Biochemist: The target is the histone H1-like protein Hc1 from Bacteroidales, possibly just one domain of it. The site is largely helical, with acids and bases interspersed among alanines and larger aliphatic residues. How does an antibody Fv pair those charges while covering the nonpolar patches?

The target sequence: MDRRFIAKKEFNLNRFIIYKKKNMNELIAKIKELNEAFMSDAALQIEKGNKAAGTRARKASLELEKLMKEFRKASLEASK

The starting Fv: VH: EVQLQESGPSLVKPSQTLSLTCSVTGDSVERGKRSWIRKFPGNKLEYMGYISSFGSTLYHPSLKSRISITRDTSKNQYYLQLNSVTTEDTATYYCASTRSYVWGAGTTVTVSS VL: DIVLTQSPATLSVTPGDSVSLSCRASQSIIIFLHWYQQKSHESPRLLIKYASTRMSGIPSRFSGSGSGTDFTLSINSVETEDFGMYFCQQDLTSPPTFGGGTKLEIK

Computed backbone of the complex, before any changes:
């Protein structure tokens, strides 16, 4: 068994694990920021009837839907 | 462009109430979280609390019994009220917007007899 | 409360030197760690959000790294305008908290 082949395989596996963790961290940061914007704009529509805020809230909700799908994929991959 | 500006007294006596105003321009005071942060002598920062878009508040536990953060949408302002101050409340007070990461210029308040 | 410990408390350097500032959290904050710069008589300026995302307009000599509990702000080739205070701040859990700061000063 070539020890250099084993060490290279461990290195590549570690880089893949680091990539998966970085991807999920970035997703949750985007989700948190976008959710705060969504909640803020939704509140303005509910409390004041602000139509522009309602438009922004609906756009944010669509993007959150995409990010939640991406998170579910990344979460499943990390569990393998 | 979002701008925040603090105003209020620079000197407050012990046991009195410290009252500060943050004037917001370029954004509605109701958008995002509107925060108060202070910097003590010695450059230590403390997050005091915020008022949310929904009007709910979060306060630092050590201040909860004597702090109040409120807003006036007609003036586009929000306020800090800190009761029963001591010399340990001497600091530079900043208002800040979490969503835009913008801080006011700060106002220095000295608590002294 | 999550305690953020910054080290060193003071860095004395000559312009052109490269430096690293440390921020360690008392428990994992994932990547919810932000770096601020505050120069004398100015308000704090956000440099880096979410451990490594440089804000628009911040020079590329500033970079952030880390996750979990150990974070680093790096400044490649310090310039004279970089001297001042640097604070880390977390907002994963309430209340948000700040580190004690690192003073970057001219040698």
């Amino acid at each position: 068994m070539d020890r250099r082949f084993i060490a290279k395989k461990e290195f590549n596996l570690n880089r893949f694990i680091i990539y998966k963790k970085k991807n999920m961290n970035e997703l949750i940061a985007k989700i948190k920021e976008l959710n705060e914007a969504f909640m803020s704009d939704a509140a303005l529509q509910i409390e004041k009837g602000n139509k522009a805020a309602g438009t922004r809230a609906r756009k944010a909700s669509l993007e959150l839907e995409k990010l939640m799908k991406e998170f579910r994929k990344a979460s499943l991959e990390a569990s393998k | 462009e979002v701008q925040l500006q603090e105003s209020g007294p620079s000197l407050v006596k012990p046991s009195q109430t410290l009252s500060l105003t943050c004037s917001v321009t370029g954004d509605s005071v109701e958008r995002g979280k509107r925060s108060w942060i202070r910097k003590f002598p010695g450059n230590k920062l403390e997050y005091m609390g915020y008022i949310s878009s929904f009007g709910s508040t979060l306060y630092h536990p050590s201040l909860k019994s004597r702090i109040s953060i409120t807003r006036d949408t007609s003036k586009n302002q929000y306020y800090l009220q800190l009761n029963s101050v001591t010399t340990e409340d001497t600091a530079t007070y900043y208002c800040a917007s979490t969503r835009s990461y913008v801080w006011g210029a700060g106002t220095t308040v000295t608590v002294s007899s | 409360d999550i305690v953020l410990t910054q080290s060193p408390a003071t860095l004395s350097v000559t312009p052109g030197d490269s430096v690293s500032l440390s921020c360690r959290a008392s428990q994992s904050i994932i990547i919810f760690l932000h770096w601020y710069q505050q120069k004398s008589h100015e308000s704090p300026r956000l440099l880096i959000k979410y451990a490594s995302t440089r804000m628009s307009g911040i020079p590329s000599r500033f970079s952030g790294s880390g996750s979990g509990t150990d974070f680093t702000l790096s400044i490649n080739s310090v310039e004279t305008e970089d001297f001042g205070m640097y604070f880390c701040q977390q907002d994963l859990t309430s209340p948000p908290t700040f580190g004690g700061g690192t003073k970057l000063e001219i040698k």

Structural biologist: Every structure and outcome here is a computed prediction, with no experiment behind it. Numbering runs sequentially along each chain, and binder residues carry VH or VL. At the start, VH R31, VL K49 and VL D91 form salt bridges with the target's D41, E33 and K32, respectively, while VL F32 lies against its I28, A29 and K32.

Biochemist: Where does a candidate with VH G32→R, VH S53→V and VL I30→D land relative to the start?

Structural biologist: Below it, in the prediction. Originally the VH G32 backbone hydrogen-bonds to target S40, VH S53 rests against that same serine, and VL I30 covers target I28. The candidate has no reliable pose. Crowding near S40 or a charge against isoleucine could be responsible.

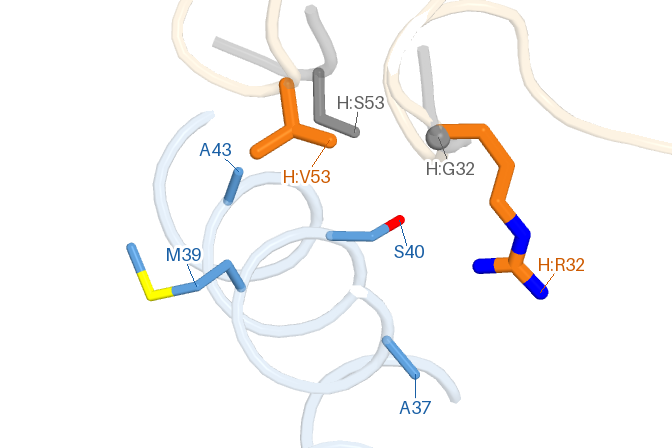
VH S53→V and G32→R near target A37, M39, S40 and A43, with old side chains gray, new ones orange and target residues blue. These views use one predicted model apiece and draw its polar contacts as dashes; the description keeps to bonds found in a majority of the models.

Biochemist: Is VH S28→D with VH F54→L an upgrade?

Structural biologist: No, more of a predicted sidegrade. VH D28 grazes target N50, where serine had no steady contact. The smaller leucine keeps phenylalanine's contact with target A43 but gives up M39, and VH R31 now leans on target R56. The start remains the working design.

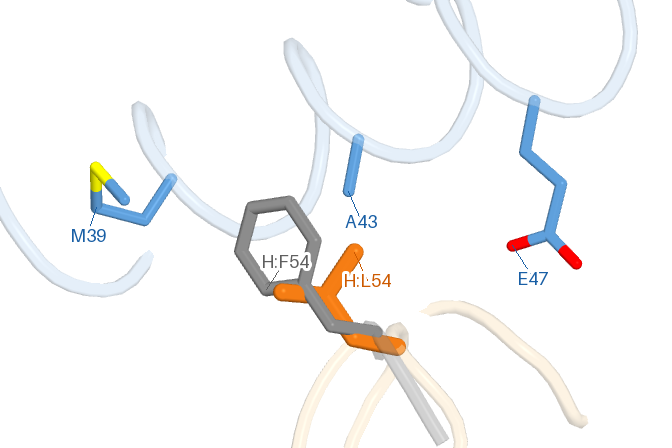
VH F54→L beside target M39, A43 and E47.

Biochemist: Are VH S53→R, VH F54→N and VL F32→G likely to reinforce the interaction?

Structural biologist: No, they are predicted to undermine it, and no dependable pose emerges. Removing both aromatic rings plausibly costs nonpolar cover over target M39, A43, I28 and A29, while arginine adds bulk beside target S40.

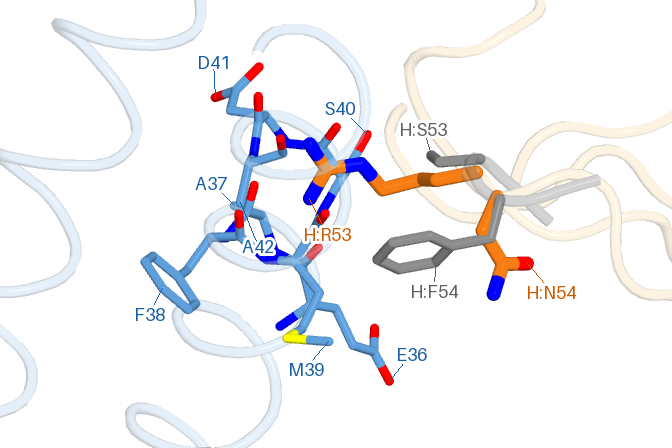
VH S53→R and F54→N laid onto the earlier pose, near target E36, M39, S40 and D41.

Biochemist: Where does the combination of VH S28→D, F54→L and R99→L land?

Structural biologist: Above the start in the prediction, so it becomes the working design. VH R99 had no steady partner, whereas leucine settles against target A37. VH L54 meets target A43 and E47, and VH D28 brushes L44 and N50. Target E33 gains a hydrogen bond from VH Y101 and contact with VL Y50. Since the other two mutations were neutral as a pair, R99→L appears decisive in this background, probably because leucine suits alanine's methyl group.

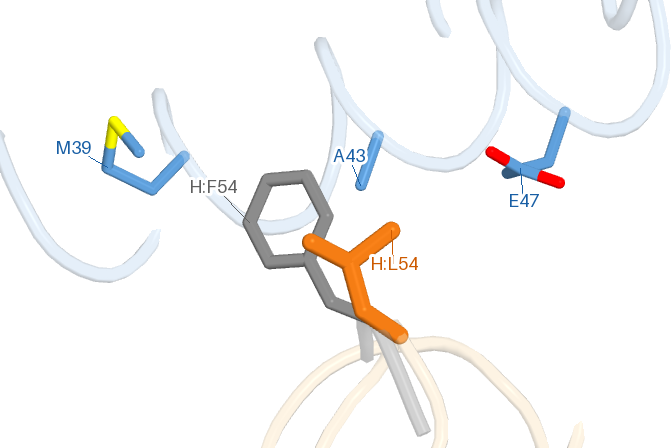
VH F54→L with target M39, A43 and E47.

Biochemist: Is VH D28→G with VH L99→F an upgrade on that?

Structural biologist: No, a computed downgrade, without a trustworthy pose. Glycine removes the side chain grazing target L44 and N50, and a rigid ring may not fit where leucine meets target A37.

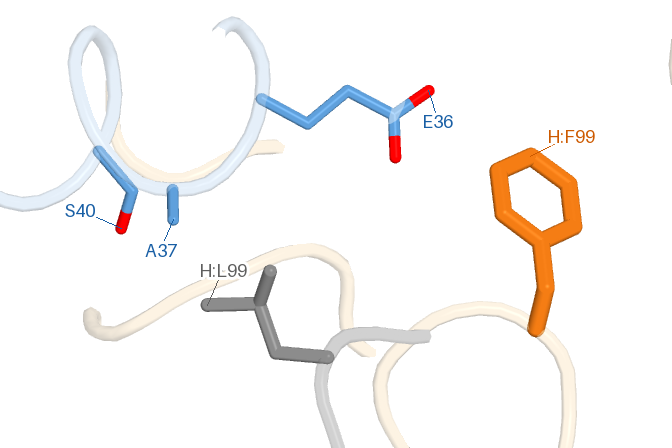
VH L99→F laid onto the earlier pose, near target E36, A37 and S40.

Biochemist: Should VH D28→L, VH K33→N and VL D91→W strengthen the interaction?

Structural biologist: No, they are expected to weaken it, and the placement becomes uncertain. VH D28 and K33 touch the target only lightly, the latter at E36. VL D91 has a salt bridge to target K32 that tryptophan cannot make, so it is my main suspect, though it isn't isolated.

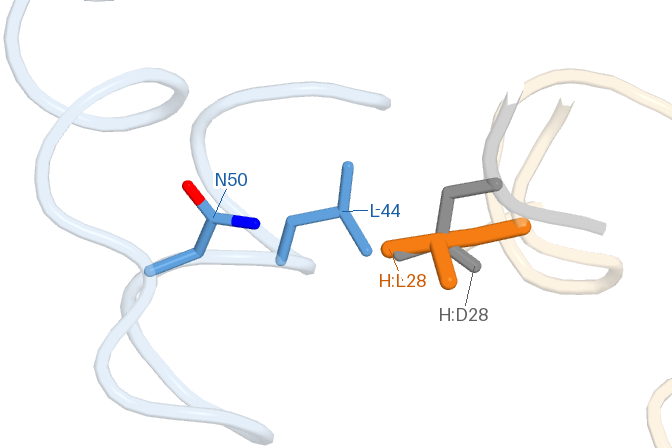
VH D28→L near target L44 and N50.

Biochemist: Where do VH G32→T and VH Y101→N leave us?

Structural biologist: Far below the working design, by prediction, with no convincing pose. A branched threonine may obstruct the backbone's approach to target S40, and asparagine is probably too short to replace tyrosine's hydrogen bond to target E33.

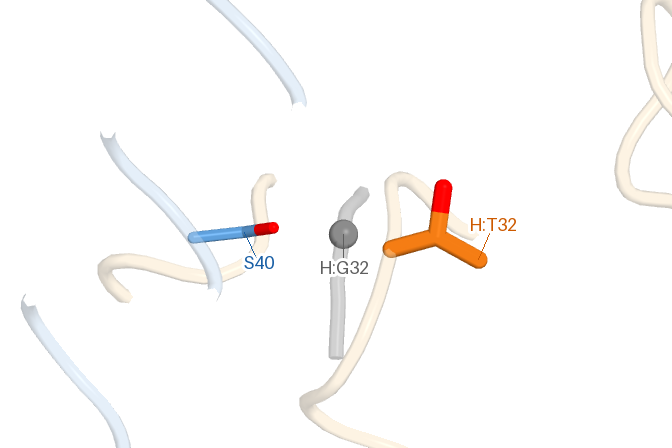
VH G32→T beside target S40.

Biochemist: Does VH T98→H with VL I31→V count as an upgrade?

Structural biologist: Yes, a predicted upgrade, and both are carried forward. Neither residue at VH 98 has a steady contact at this stage. Valine keeps isoleucine's contact with target N25 but loses A29, as does VL F32, while VL K49 now also rests against target E33. These shifts don't clearly explain the gain.

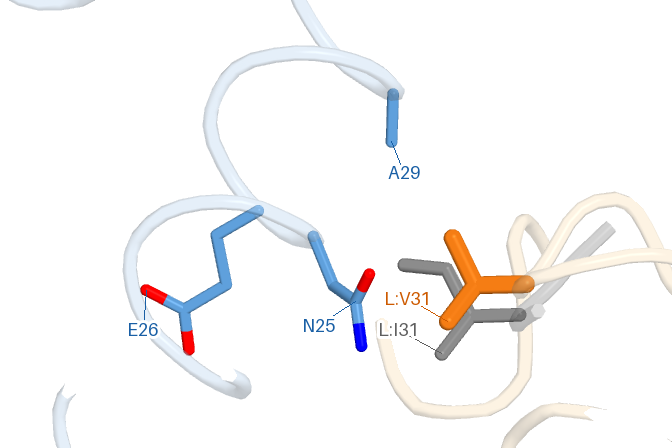
VL I31→V near target N25, E26 and A29.

Biochemist: Is the interface likely to be reinforced by VH L54→F, S56→N and L99→R?

Structural biologist: No, it is likely to be badly undermined. Phenylalanine trades target E47 for M39, and VH 56 stays out of contact. Arginine at VH 99 still touches target A37 but loses the contact leucine now has with E36. That fits a preference for leucine there, although the mutations share the blame.

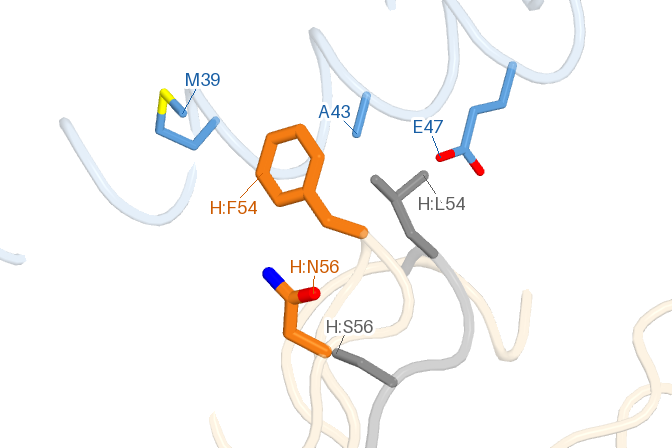
VH L54→F and S56→N, with target M39, A43 and E47.

Biochemist: Where does a candidate with VH E30→P, VH S53→K and VL K49→R fall?

Structural biologist: Far below the working design in the modelling, with its pose unresolved. Proline cannot keep VH E30's salt bridge to target K48. Lysine replaces a compact serine that now hydrogen-bonds to target S40. Arginine preserves the charge facing target E33, but perhaps not the geometry.

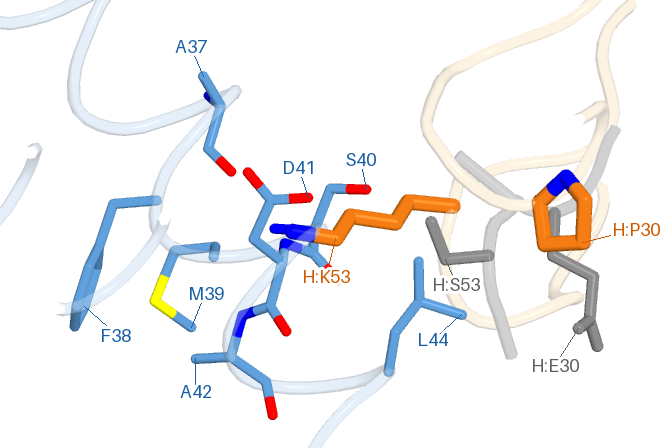
VH E30→P and S53→K laid onto the earlier pose, near target S40, D41 and L44.

Biochemist: Are VH L54→F, VL V31→L and VL D91→N an upgrade?

Structural biologist: No, a large predicted downgrade. Phenylalanine again swaps target E47 for M39, and VL L31 reaches target E26 as well as N25. VL N91 has a backbone hydrogen bond to target K32, but the salt bridge is gone, and VL K49 fits less snugly against target E33. The new contacts may not make up for the lost charge pair.

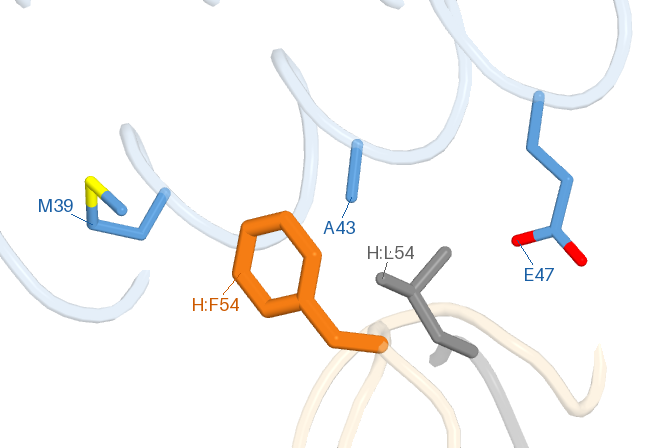
VH L54→F alongside target M39, A43 and E47.

Biochemist: Would VH G32→K and VH S53→Y reinforce the interaction?

Structural biologist: No, they are predicted to undermine it severely, leaving no credible pose. Both original residues are small and hydrogen-bond to target S40, so I infer that there is little room for large replacements.

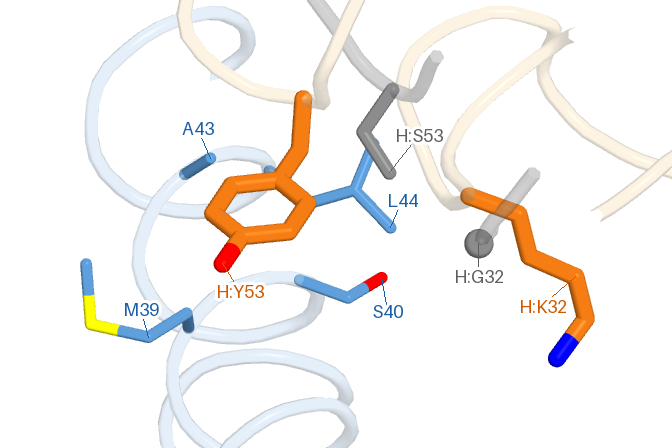
VH S53→Y and G32→K near target M39, S40, A43 and L44.

Biochemist: Where does the set VH R31→K, VH G32→S and VL I30→V land?

Structural biologist: Far below the working design, as computed, and again without a settled pose. VH R31 bridges to target D41 and lies along L44 and R56, despite the latter's like charge, and lysine lacks its flat guanidinium group. Even serine may be too much at VH 32, while valine shortens the reach toward target I28.

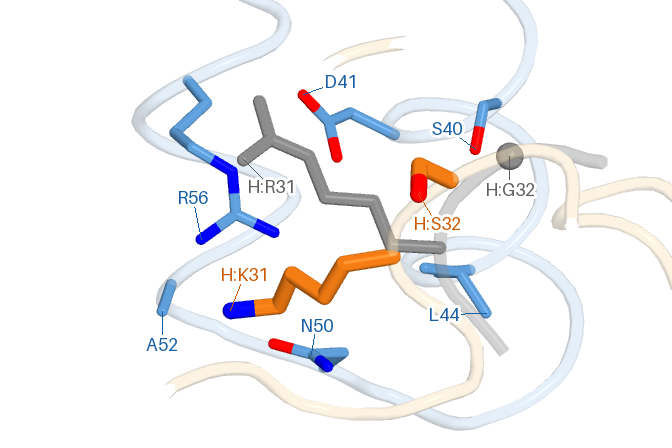
VH R31→K and G32→S laid onto the earlier pose, near target S40, D41, L44 and R56.

Biochemist: Is there an upgrade in VH S52→D, VH S100→N and VL L92→S?

Structural biologist: Yes, the prediction improves, and this becomes the working design. None of these positions has a steady target contact before or after, so the contacts offer no explanation. An effect on loop shape is possible, but that is conjecture.

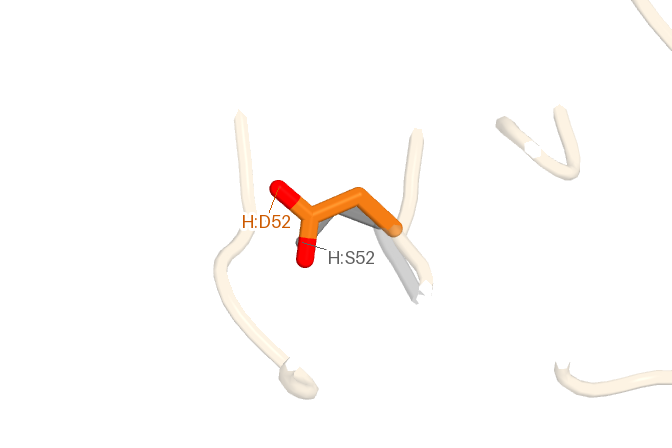
VH S52→D, with no target residue close enough to be drawn.

Biochemist: Are VH L99→Y, VH Y101→F and VL F32→L likely to reinforce the interaction?

Structural biologist: No, they are expected to weaken it greatly. Tyrosine at VH 99 loses leucine's contacts with target E36 and A37. Lacking a hydroxyl, VH F101 only skims target E33, and VL K49 also loses its close fit there. VL L32 keeps target K32 but no longer covers I28.

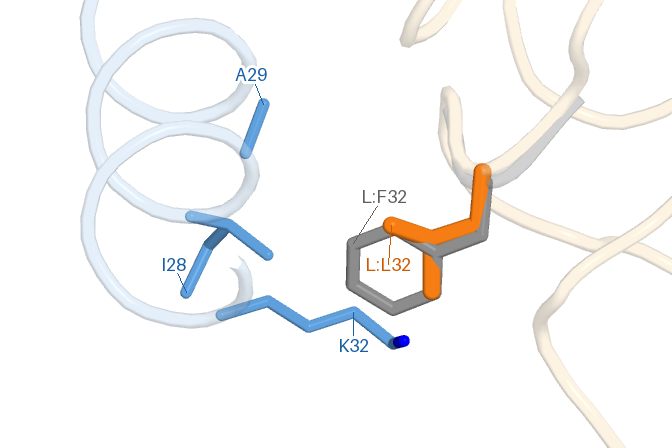
VL F32→L beside target I28, A29 and K32.

Biochemist: Which design is best overall?

Structural biologist: The one carrying VH S28→D, S52→D, F54→L, T98→H, R99→L and S100→N, with VL I31→V and L92→S. It is predicted to be far better than the start, with moderate confidence in the interface. In this model, VH D28 and H98 hydrogen-bond to target N50 and E36, respectively.

Its sequence: VH: EVQLQESGPSLVKPSQTLSLTCSVTGDDVERGKRSWIRKFPGNKLEYMGYIDSLGSTLYHPSLKSRISITRDTSKNQYYLQLNSVTTEDTATYYCASHLNYVWGAGTTVTVSS VL: DIVLTQSPATLSVTPGDSVSLSCRASQSIIVFLHWYQQKSHESPRLLIKYASTRMSGIPSRFSGSGSGTDFTLSINSVETEDFGMYFCQQDSTSPPTFGGGTKLEIK

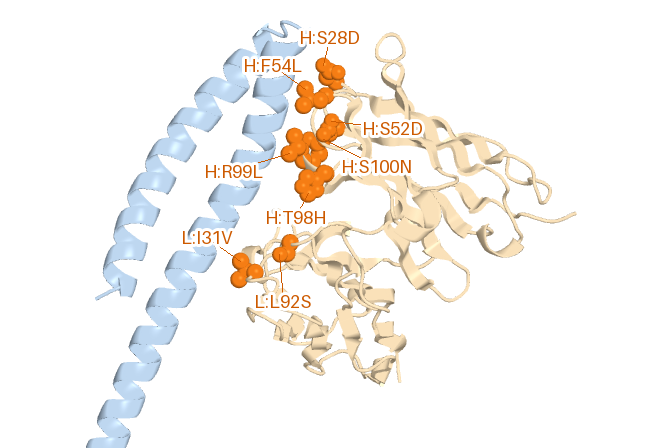
The whole final complex, with the target pale blue, the binder pale orange and side chains that differ from the start as orange spheres.

Biochemist: So what does this target want from a binder?

Structural biologist: The predictions favor complementary charges along the helical face: VH E30 for target K48, VH R31 for D41, VL K49 for E33 and VL D91 for K32. Target E33 also takes a hydrogen bond from VH Y101. For nonpolar cover, they favor leucine at VH 99 over target A37 and phenylalanine at VL 32 over I28, with leucine at VH 54 accommodated beside A43. Around target S40, they favor keeping VH G32 and S53 small.

They disfavor added bulk near that serine, arginine or aromatic rings at VH 99, and loss of the salt bridges or the VH Y101 hydroxyl. Because mutations come in groups, most of these preferences are inferences, with VH L99 having the most direct support.